Designing a minibinder against an iron-containing alcohol dehydrogenase

The chemical problem at this site was to cover a largely nonpolar set of helices while accommodating the charged side chains and exposed backbone among them. Burying nonpolar surface is generally favorable, but a polar group that loses its water needs a new partner. The target was an iron-containing alcohol dehydrogenase from Hyphomicrobiales, possibly a single domain of it, and the binder was a 93-residue protein with three helices.

Target sequence: MIVIERAARQAMMLGATHAGLAVSNTSTALIHGLSRPIGAFFHVPHGLSNAMLLPLVTEYSLSAAPAGYAAAARALGWATGATGDEEAGRALVRGFRDLNDRLKVPTPKAYGLDEDTYFRLRPEMASQALASGTPGNNPRIPTEDEIVRLYEIAWDGGAIGA

Starting binder: SSEEREEAAAEFVEEAVEALEEASEELSEAGEESEDDPELREEAKEEADEEISDLIELLLELAMLKPVTDEQRRQVFKTIIELWEEILERFFG

Predicted complex (target, then binder):
């Protein structure tokens, strides 16, 4: 039997205890919400599908929390303090894309999902994602149609825009 | 107090990095133990995959944590990214 401790979850508990870590509006809930239907229909490992969605969901959410995402970019060293918040947020998205590229995180297409099935199931996956309730915790709360669009863009690692 | 918050932040950073480095050792051991056993390999991949999910959550939440300085955040972020890279290379490469 293989046992690996949940180190990141332990670190989050330590932050709450020692540093007053407060839950904030982040992309995490939306990433998880979109990932679960992909796993249910296509058996993509959940952590891997979260990684697939990280850049896109961050890009989708930027306009709703520009200061927070800019702070994240600066904390990661992907933007400086002189960079404006809008530019810093775009640097965050580029940084996550670059990270996925360097780490060879596949797109759904590259992972080998059946294209016809994926596109046909987008409305059902969007419905399941919303039913989970977690998209409501994202800084930018998506509609069902927006989630269908996000699944379309995610297929081959696309971007919403510049 | 300011001094208490600074000490708490330093303890958090030290303990978080230690926990993440211990996970790296556990992943290395799991990779070696499962190398020639497909069932153990699938178990190790599942455990490692759950850690990826938690690492992404930690990364995003830590970015917003105010008592911690940007230097302290970067220290933990570096460890998060290194562990994430190791998981992907060992189990999903």
């Amino acid at each position: 039997m293989i046992v690996i401790e949940r180190a990141a979850r332990q670190a989050m508990m330590l932050g709450a205890t020692h540093a007053g870590l407060a839950v904030s509006n982040t992309s995490t809930a939306l990433i998880h919400g979109l990932s679960r239907p992909i796993g249910a229909f296509f058996h993509v490992p959940h952590g891997l599908s979260n990684a697939m969605l990280l850049p896109l969901v961050t890009e989708y959410s930027l306009s709703a929390a520009p200061a927070g995402y800019a702070a994240a970019a600066r904390a990661l060293g992907w933007a400086t303090g002189a960079t404006g918040d809008e530019e810093a947020g775009r640097a965050l998205v580029r940084g996550f894309r670059d990270l996925n590229d360097r780490l060879k995180v596949p797109t759904p297409k590259a992972y080998g999902l059946d294209e016809d099935t994926y596109f046909r199931l987008r409305p059902e996956m969007a419905s399941q994602a919303l039913a989970s309730g977690t998209p409501g915790n994202n800084p930018r709360i998506p509609t069902e149609d927006e989630i269908v669009r996000l699944y379309e863009i995610a297929w081959d690692g696309g971007a919403i825009g510049a | 107090s300011s001094e208490e918050r600074e000490e708490a932040a330093a303890e958090f950073v030290e303990e978080a990095v230690e926990a993440l480095e211990e996970a790296s050792e556990e992943l290395s051991e799991a990779g070696e133990e499962s190398e020639d056993d497909p069932e153990l390999r699938e178990e190790a991949k599942e455990e490692a995959d759950e850690e990826i999910s938690d690492l992404i959550e930690l990364l995003l939440e830590l970015a917003m944590l105010k008592p911690v300085t940007d230097e302290q955040r970067r220290q933990v972020f570096k460890t998060i990214i290194e562990l994430w890279e190791e998981i992907l290379e060992r189990f999903f490469g």

All structures and outcomes here were computed, and no affinity was measured. Each round applied changes to the incumbent, the best binder up to that point.

In round 1, the binder bearing Pro67→Leu/Leu88→Phe was predicted to engage the target more tightly than the starting design. Leu88, in the binder's third helix, had rested against target Leu103, and the larger phenyl ring reached Leu48 and Val105 as well. In the binder's loop, Leu67 made fuller contact with target Ala19 than proline had. Added nonpolar burial plausibly explained the gain, though neither change was tested alone. Both were carried forward.

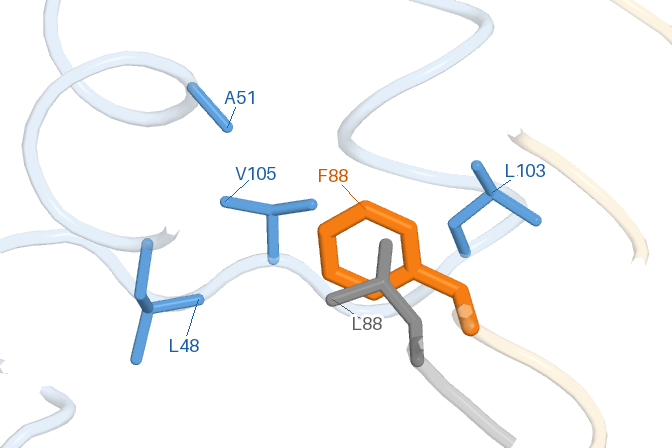
Leu88→Phe beside target Leu48, Ala51, Leu103 and Val105, with the old side chain gray, the new one orange and the target's residues blue. The close-ups each come from a single predicted structure, whose polar contacts are dashed; only those that persist from model to model count as bonds in the text.

In round 2, Asp49→Glu/Leu58→Arg was predicted to bind far worse than the incumbent. Both positions lay in the binder's second helix. Asp49 had hydrogen-bonded to the backbone of target His46, Gly47 and Leu48, while Leu58 had lain against target Ala8 and Met12. The variant could not be placed reliably, so its contacts were unknown. An extra methylene may have misaligned the carboxylate, or arginine may have brought charge into a nonpolar patch.

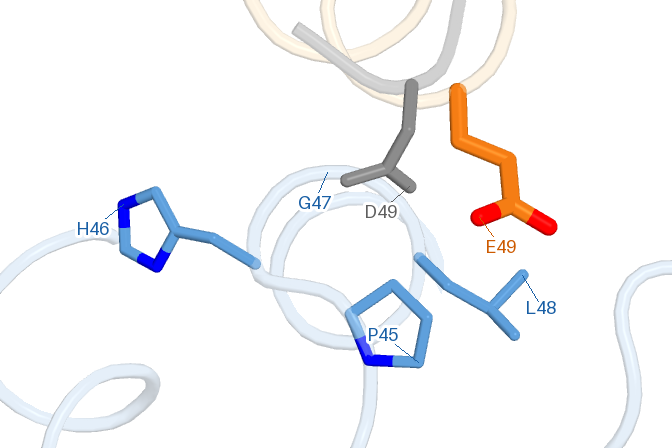
Asp49→Glu with target Pro45, His46, Gly47 and Leu48.

In round 3, Ile56→Glu/Phe77→Lys greatly weakened the predicted interaction. Binder Ile56 had covered target Asn50, Ala51 and Leu54, and binder Phe77 had covered target Ala72, Ala75 and Leu76. Again no dependable arrangement of the complex emerged. Each change put a charge against a mostly hydrophobic surface, where the cost of shedding water would probably go unpaid.

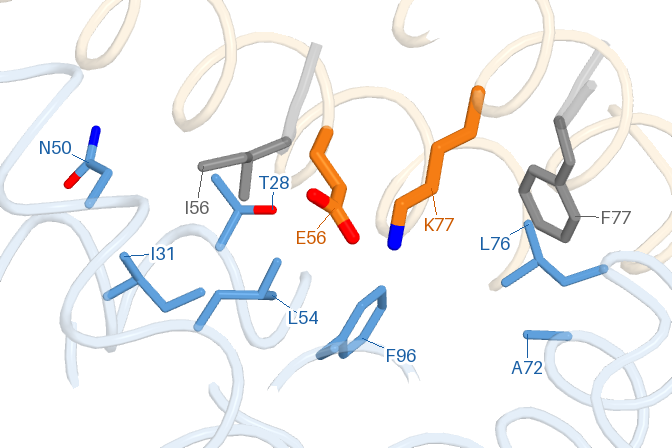
Ile56→Glu/Phe77→Lys laid onto the earlier design's pose, near target Asn50, Leu54, Ala72 and Leu76.

In round 4, variant Leu27→Lys/Glu57→Asp behaved in the prediction as roughly equivalent to the incumbent. Leu27, in the binder's first helix, had touched target Ile4, whereas lysine found no consistent partner. Binder Glu57 had lain against target Thr28, and the shorter aspartate hydrogen-bonded to target His32. The binder also repositioned. A polar gain may have offset a nonpolar loss, and neither change was kept.

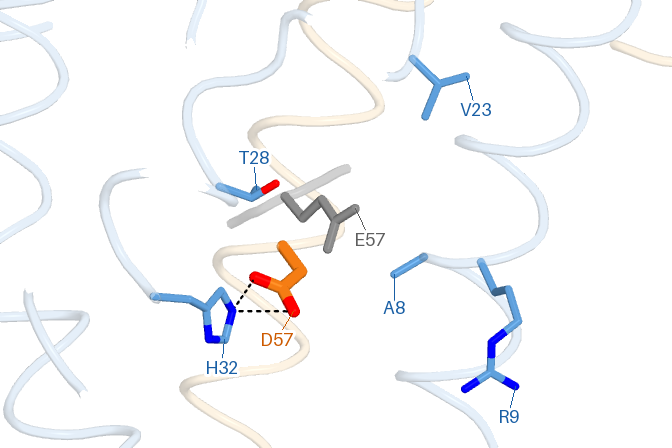
Glu57→Asp with target Arg9, Val23, Thr28 and His32.

In round 5, with Glu51→Pro/Asp70→Pro present, predicted binding appeared sharply diminished. Binder Glu51 had contacted target Ile4 and hydrogen-bonded to the backbone of target Ala7, while binder Asp70 had only grazed target Ala71 and Ala75. No credible complex was obtained. Proline lacks the amide hydrogen that a helix needs, so the change midway along the second helix may have distorted the binder as well as removing a hydrogen bond.

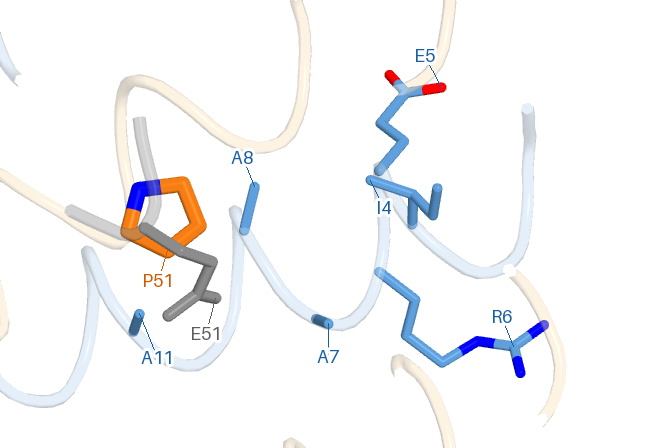
Glu51→Pro beside target Ile4, Glu5, Arg6, Ala7 and Ala8.

In round 6, the Glu57→Asp/Arg73→Lys variant was expected to bind more avidly than the incumbent. Binder Asp57 again hydrogen-bonded to target His32, this time keeping the Thr28 contact and adding Met12. Lys73, in the binder's third helix, settled against target Ala75, which arginine had only brushed. The recurring histidine bond suggested that the shorter acid fitted this spot, although lysine could have shared the credit. This variant became the incumbent.

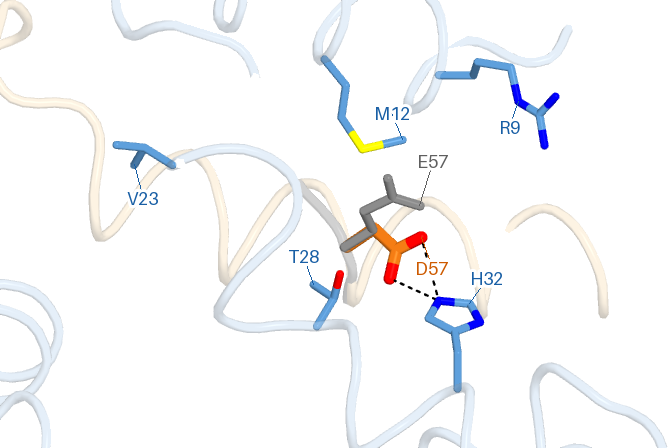
Glu57→Asp among target Arg9, Met12, Thr28 and His32.

In round 7, the binder bearing Arg74→Gln/Gly93→Asn was predicted to hold the target about as tightly as the incumbent did. The binder's Arg74 had hydrogen-bonded to the backbone of the target's own Arg74 and Ala75, whereas glutamine simply leaned on Ala75. The binder's terminal residue had no lasting contact in either form. Those hydrogen bonds seemed dispensable, perhaps because water could replace them. The incumbent stayed.

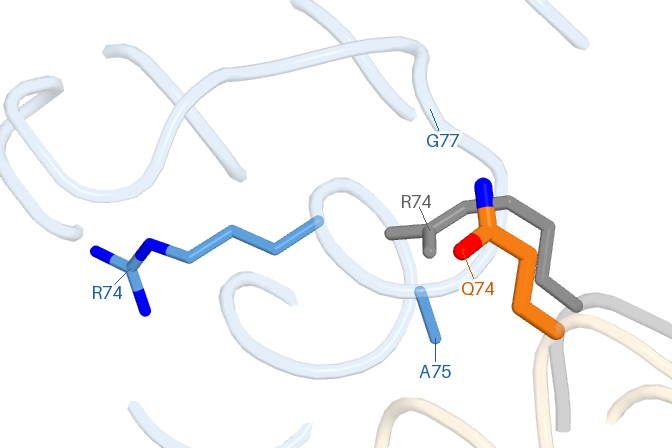
Binder Arg74→Gln opposite target Arg74, Ala75 and Gly77.

In round 8, Glu61→Phe/Phe88→Trp was predicted to bind worse than the incumbent. Binder Glu61 had scarcely reached target Ser24, while phenylalanine met Met13, Ala16 and Ala22. Binder Trp88 kept its predecessor's partners and added target Pro106 and a hydrogen bond to the Leu103 backbone. However, the binder moved, and its first helix lost contacts with target Leu14, Gly15 and His18. The added bulk may have bought local contacts at the expense of the overall fit.

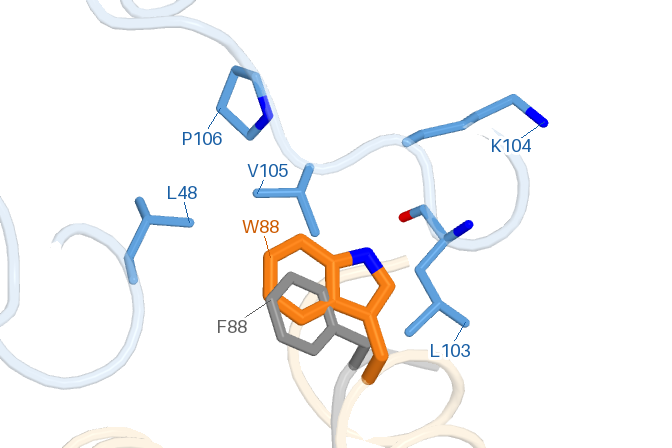
Phe88→Trp with target Leu48, Leu103, Val105 and Pro106.

In round 9, Ala44→Trp/Glu51→Ile weakened the predicted interaction. Ala44, in the binder's second helix, had sat against target Ile2, but tryptophan made no stable contact. Binder Ile51 touched target Ile4 and Glu5, giving up glutamate's hydrogen bond to the Ala8 backbone. Binder Glu47 and Glu50 also came close to target Glu5. Lost hydrogen bonding and repulsion between acids were both plausible costs.

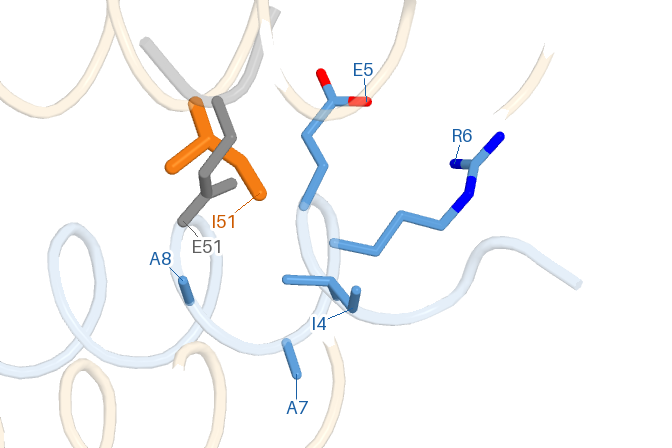
Glu51→Ile beside target Ile4, Glu5, Ala7 and Ala8.

In round 10, variant Glu15→Leu/Glu47→Asp behaved as a poorer binder in the prediction. Binder Glu15 had lain against target Leu14, and leucine met Met12 instead. Binder Glu47 had reached target Ile4, which aspartate no longer did. The complex rearranged, separating binder Phe12 from target Leu14 and Gly15. Glutamate's methylenes can serve as nonpolar surface, so shortening the side chain may have mattered even with the charge preserved.

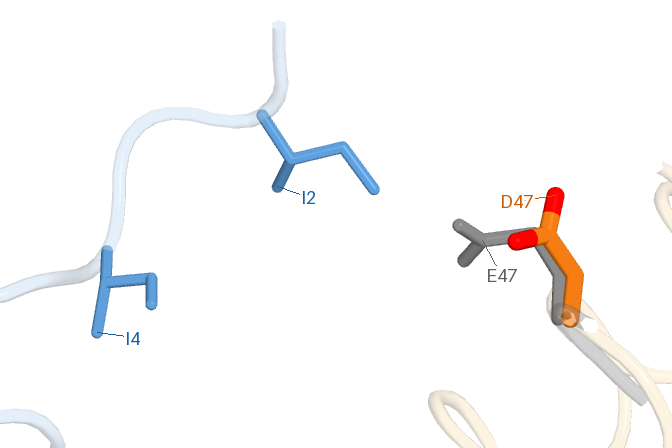
Glu47→Asp near target Ile2 and Ile4.

In round 11, with Leu65→Ile/Leu67→Ala in the binder's loop, predicted binding appeared essentially unaffected. Leu65 had skimmed target Ala19, and isoleucine rested on target Leu21. Leu67 had no persistent contact by this stage, and alanine only grazed Leu21. The loop therefore seemed tolerant, which hinted that Phe88 had been the more useful change in round 1. The incumbent was retained.

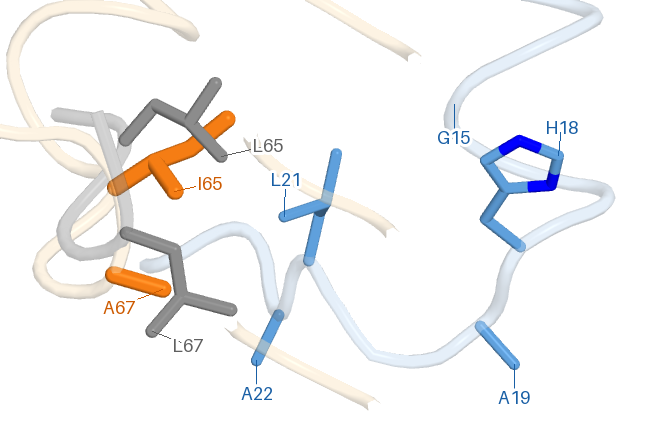
Leu65→Ile/Leu67→Ala near target His18, Ala19 and Leu21.

In round 12, the Glu26→Asn/Glu85→Leu variant was expected to bind far less avidly than the incumbent. Binder Glu26 had hydrogen-bonded to the backbone of target Glu5, despite their like charges, whereas asparagine made only glancing contact with target Val3. Binder Leu85 still touched target Leu103 but could not keep glutamate's salt bridge to Arg102. Contacts with target Ile2 and Ile4 also fell away. Either lost polar link might have accounted for the decline.

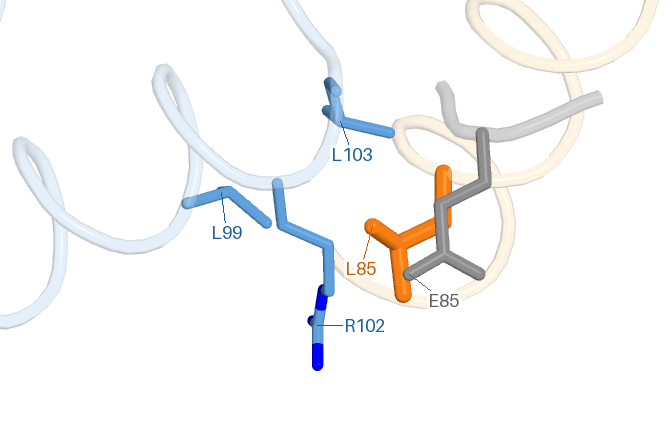
Glu85→Leu with target Leu99, Arg102 and Leu103.

In round 13, the binder bearing Glu26→Arg/Phe77→Val was predicted to engage the target much less tightly. Arginine might have complemented target Glu5, but it lost the backbone hydrogen bond and merely brushed target Met1. Binder Val77 kept target Leu76 and lost Ala75. The binder shifted, loosening its first helix. Positions 26 and 77 had now each been changed in two large setbacks, suggesting that the original residues mattered, though neither had been isolated.

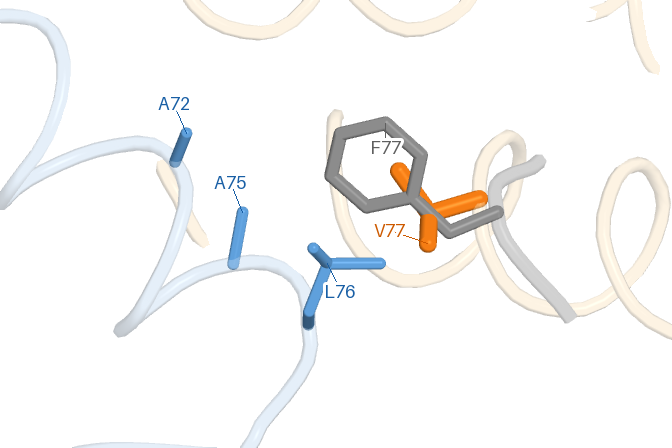
Phe77→Val facing target Ala72, Ala75 and Leu76.

In round 14, Ile81→Leu/Glu85→Asp was predicted to bind about as well as the incumbent, and was not adopted. Binder Ile81 had rested on target Leu99, while leucine touched Leu76 and Leu99 only lightly. Binder Asp85 preserved both the salt bridge to target Arg102 and the contact with Leu103. Read alongside round 12, this suggested that charge mattered more than length at position 85.

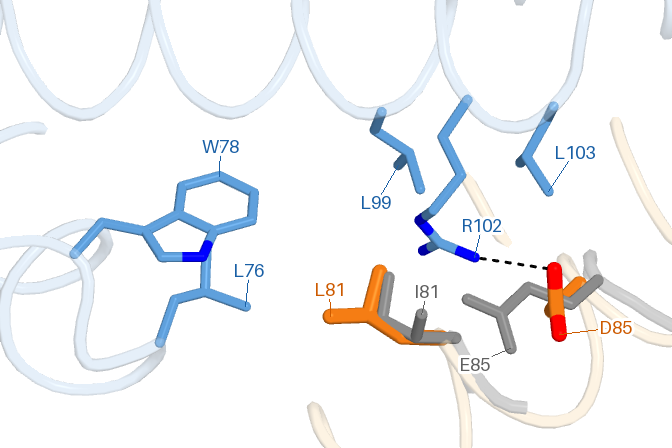
Ile81→Leu/Glu85→Asp with target Leu76, Leu99, Arg102 and Leu103.

In round 15, Ala8→Glu/Glu61→Phe weakened the computed interaction. Binder Ala8 had fitted against target His18, whereas glutamate only skimmed Ala19 and Leu21. Binder Phe61 again reached target Met13, Ala16 and Ala22, and again the binder moved and lost contacts with target Leu14 and Gly15. That repetition pointed to the ring at position 61 as a likely cause, without clearing Glu8.

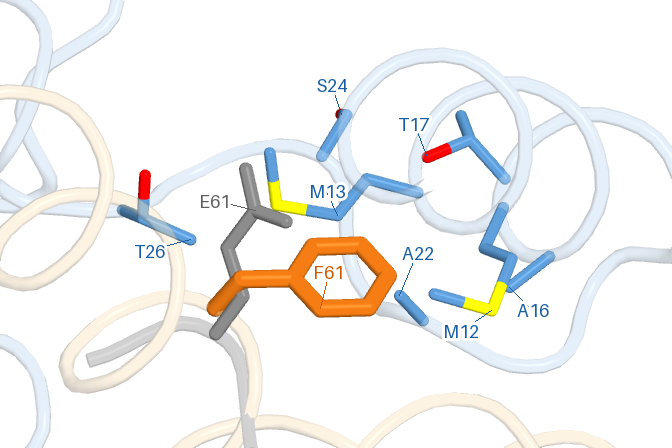
Glu61→Phe among target Met13, Ala16, Ala22 and Ser24.

In round 16, variant Ala16→Leu/Arg74→Trp behaved as a severely compromised binder in the prediction. Ala16, in the binder's first helix, had been just within reach of target Ala11, and leucine pressed against target Ala8. Binder Trp74 lost arginine's backbone hydrogen bonds and hardly touched target Ala75 and Leu76. The binder was displaced, bringing its Asp54 near target Glu5. Since glutamine had been tolerated at position 74, added bulk at either position seemed a likelier explanation than the missing bonds.

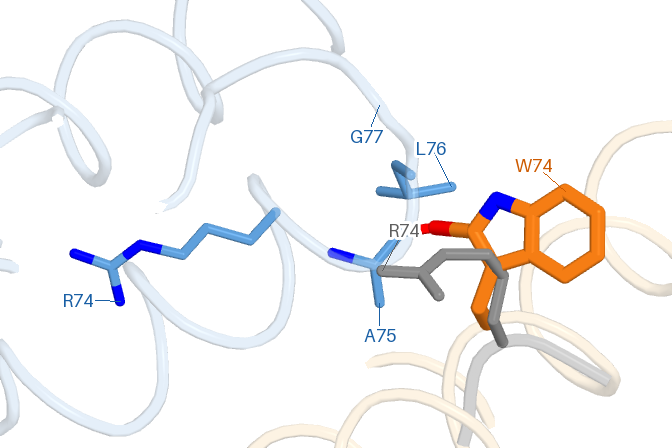
Binder Arg74→Trp opposite target Arg74, Ala75 and Leu76.

In round 17, with Ala30→Tyr/Met64→Leu present, predicted binding appeared greatly diminished. Binder Ala30 had nestled against target Ile4, but tyrosine only grazed Met1. Binder Met64, late in the second helix, had spanned target Gly68 and Tyr69, while leucine reached Gly68 alone. The binder changed position and lost contacts with target Leu14, Gly15 and His18. Tyrosine may have been too large, or branched leucine a poor substitute for flexible methionine.

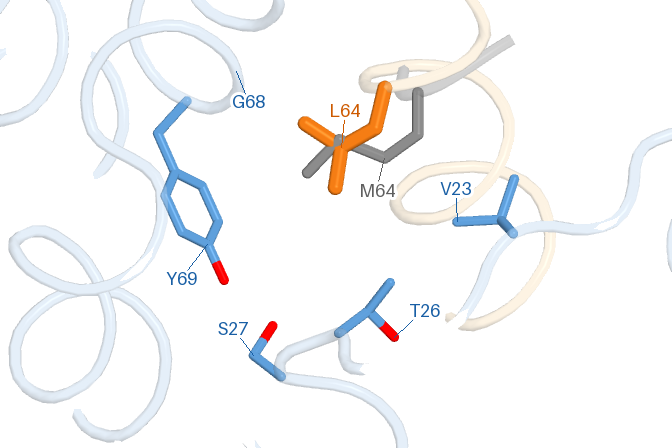
Met64→Leu near target Ser27, Gly68 and Tyr69.

In round 18, the Leu20→Phe/Lys73→Arg variant was expected to bind less avidly than the incumbent. Binder Leu20 had touched target Ala7, and phenylalanine added Ala8. Position 73 contacted target Ala75 with either side chain. Elsewhere, binder Glu51 lost its hydrogen bond to the target Ala8 backbone, and binder Asp57 and Leu58 lost target Met12 and Ala11, respectively. The ring may have crowded this region, or restoring arginine may have undone part of the gain from round 6.

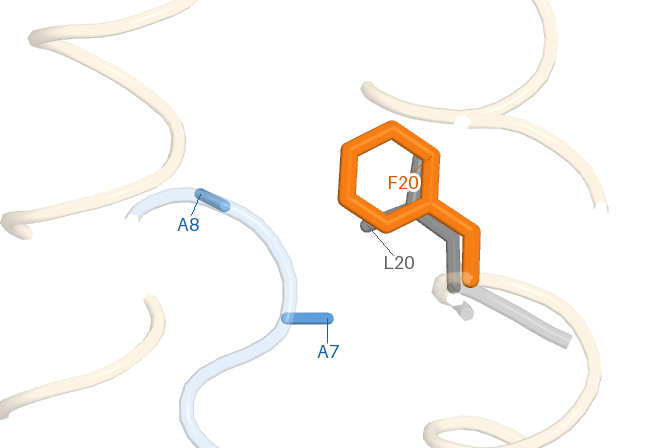
Leu20→Phe beside target Ala7 and Ala8.

The best design overall was the one from round 6, carrying Glu57→Asp/Pro67→Leu/Arg73→Lys/Leu88→Phe. It was predicted to bind far better than the starting design, and its interface was modelled with confidence.

Final binder: SSEEREEAAAEFVEEAVEALEEASEELSEAGEESEDDPELREEAKEEADEEISDLIDLLLELAMLKLVTDEQKRQVFKTIIELWEEIFERFFG

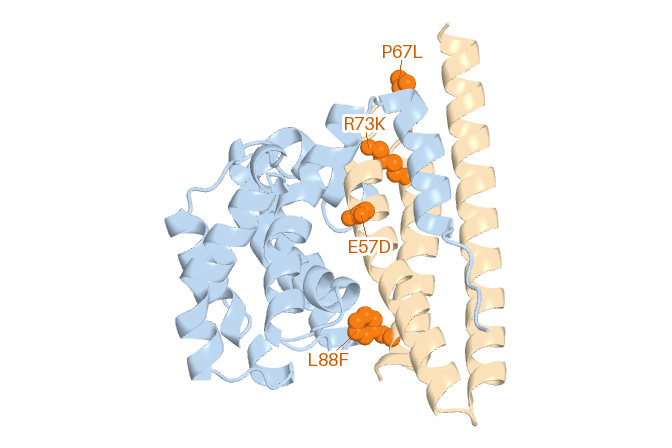
The whole final complex, with the target pale blue, the binder pale orange and the side chains that differ from the start as orange spheres.

The predictions favored an interface carried by well-fitted nonpolar side chains on the binder's second and third helices. Ile56 lay against target Asn50 and Ala51, Leu58 against Ala8, Ala11 and Met12, Met64 against Gly68 and Tyr69, Phe77 against Ala75 and Leu76, and Phe88 against Leu48, Leu103 and Val105. Binder Leu60 and Trp84 also made broad contacts but were never varied. Along the first helix, the better designs kept small residues at positions 8, 16 and 30.

The favored polar groups had specific partners: short acids at binder position 49 for the target backbone at residues 46 to 48 and at position 57 for target His32, glutamates at 26 and 51 for the backbone of target Glu5 and Ala8, and either acid at 85 for target Arg102. The binder's loop positions 65 and 67 appeared more forgiving. Because changes always came in pairs, each assignment remained an inference. On that evidence, the predictions argued against charges in the nonpolar patches, proline within a contacting helix, and bulky rings that added local contacts while unseating the rest of the binder.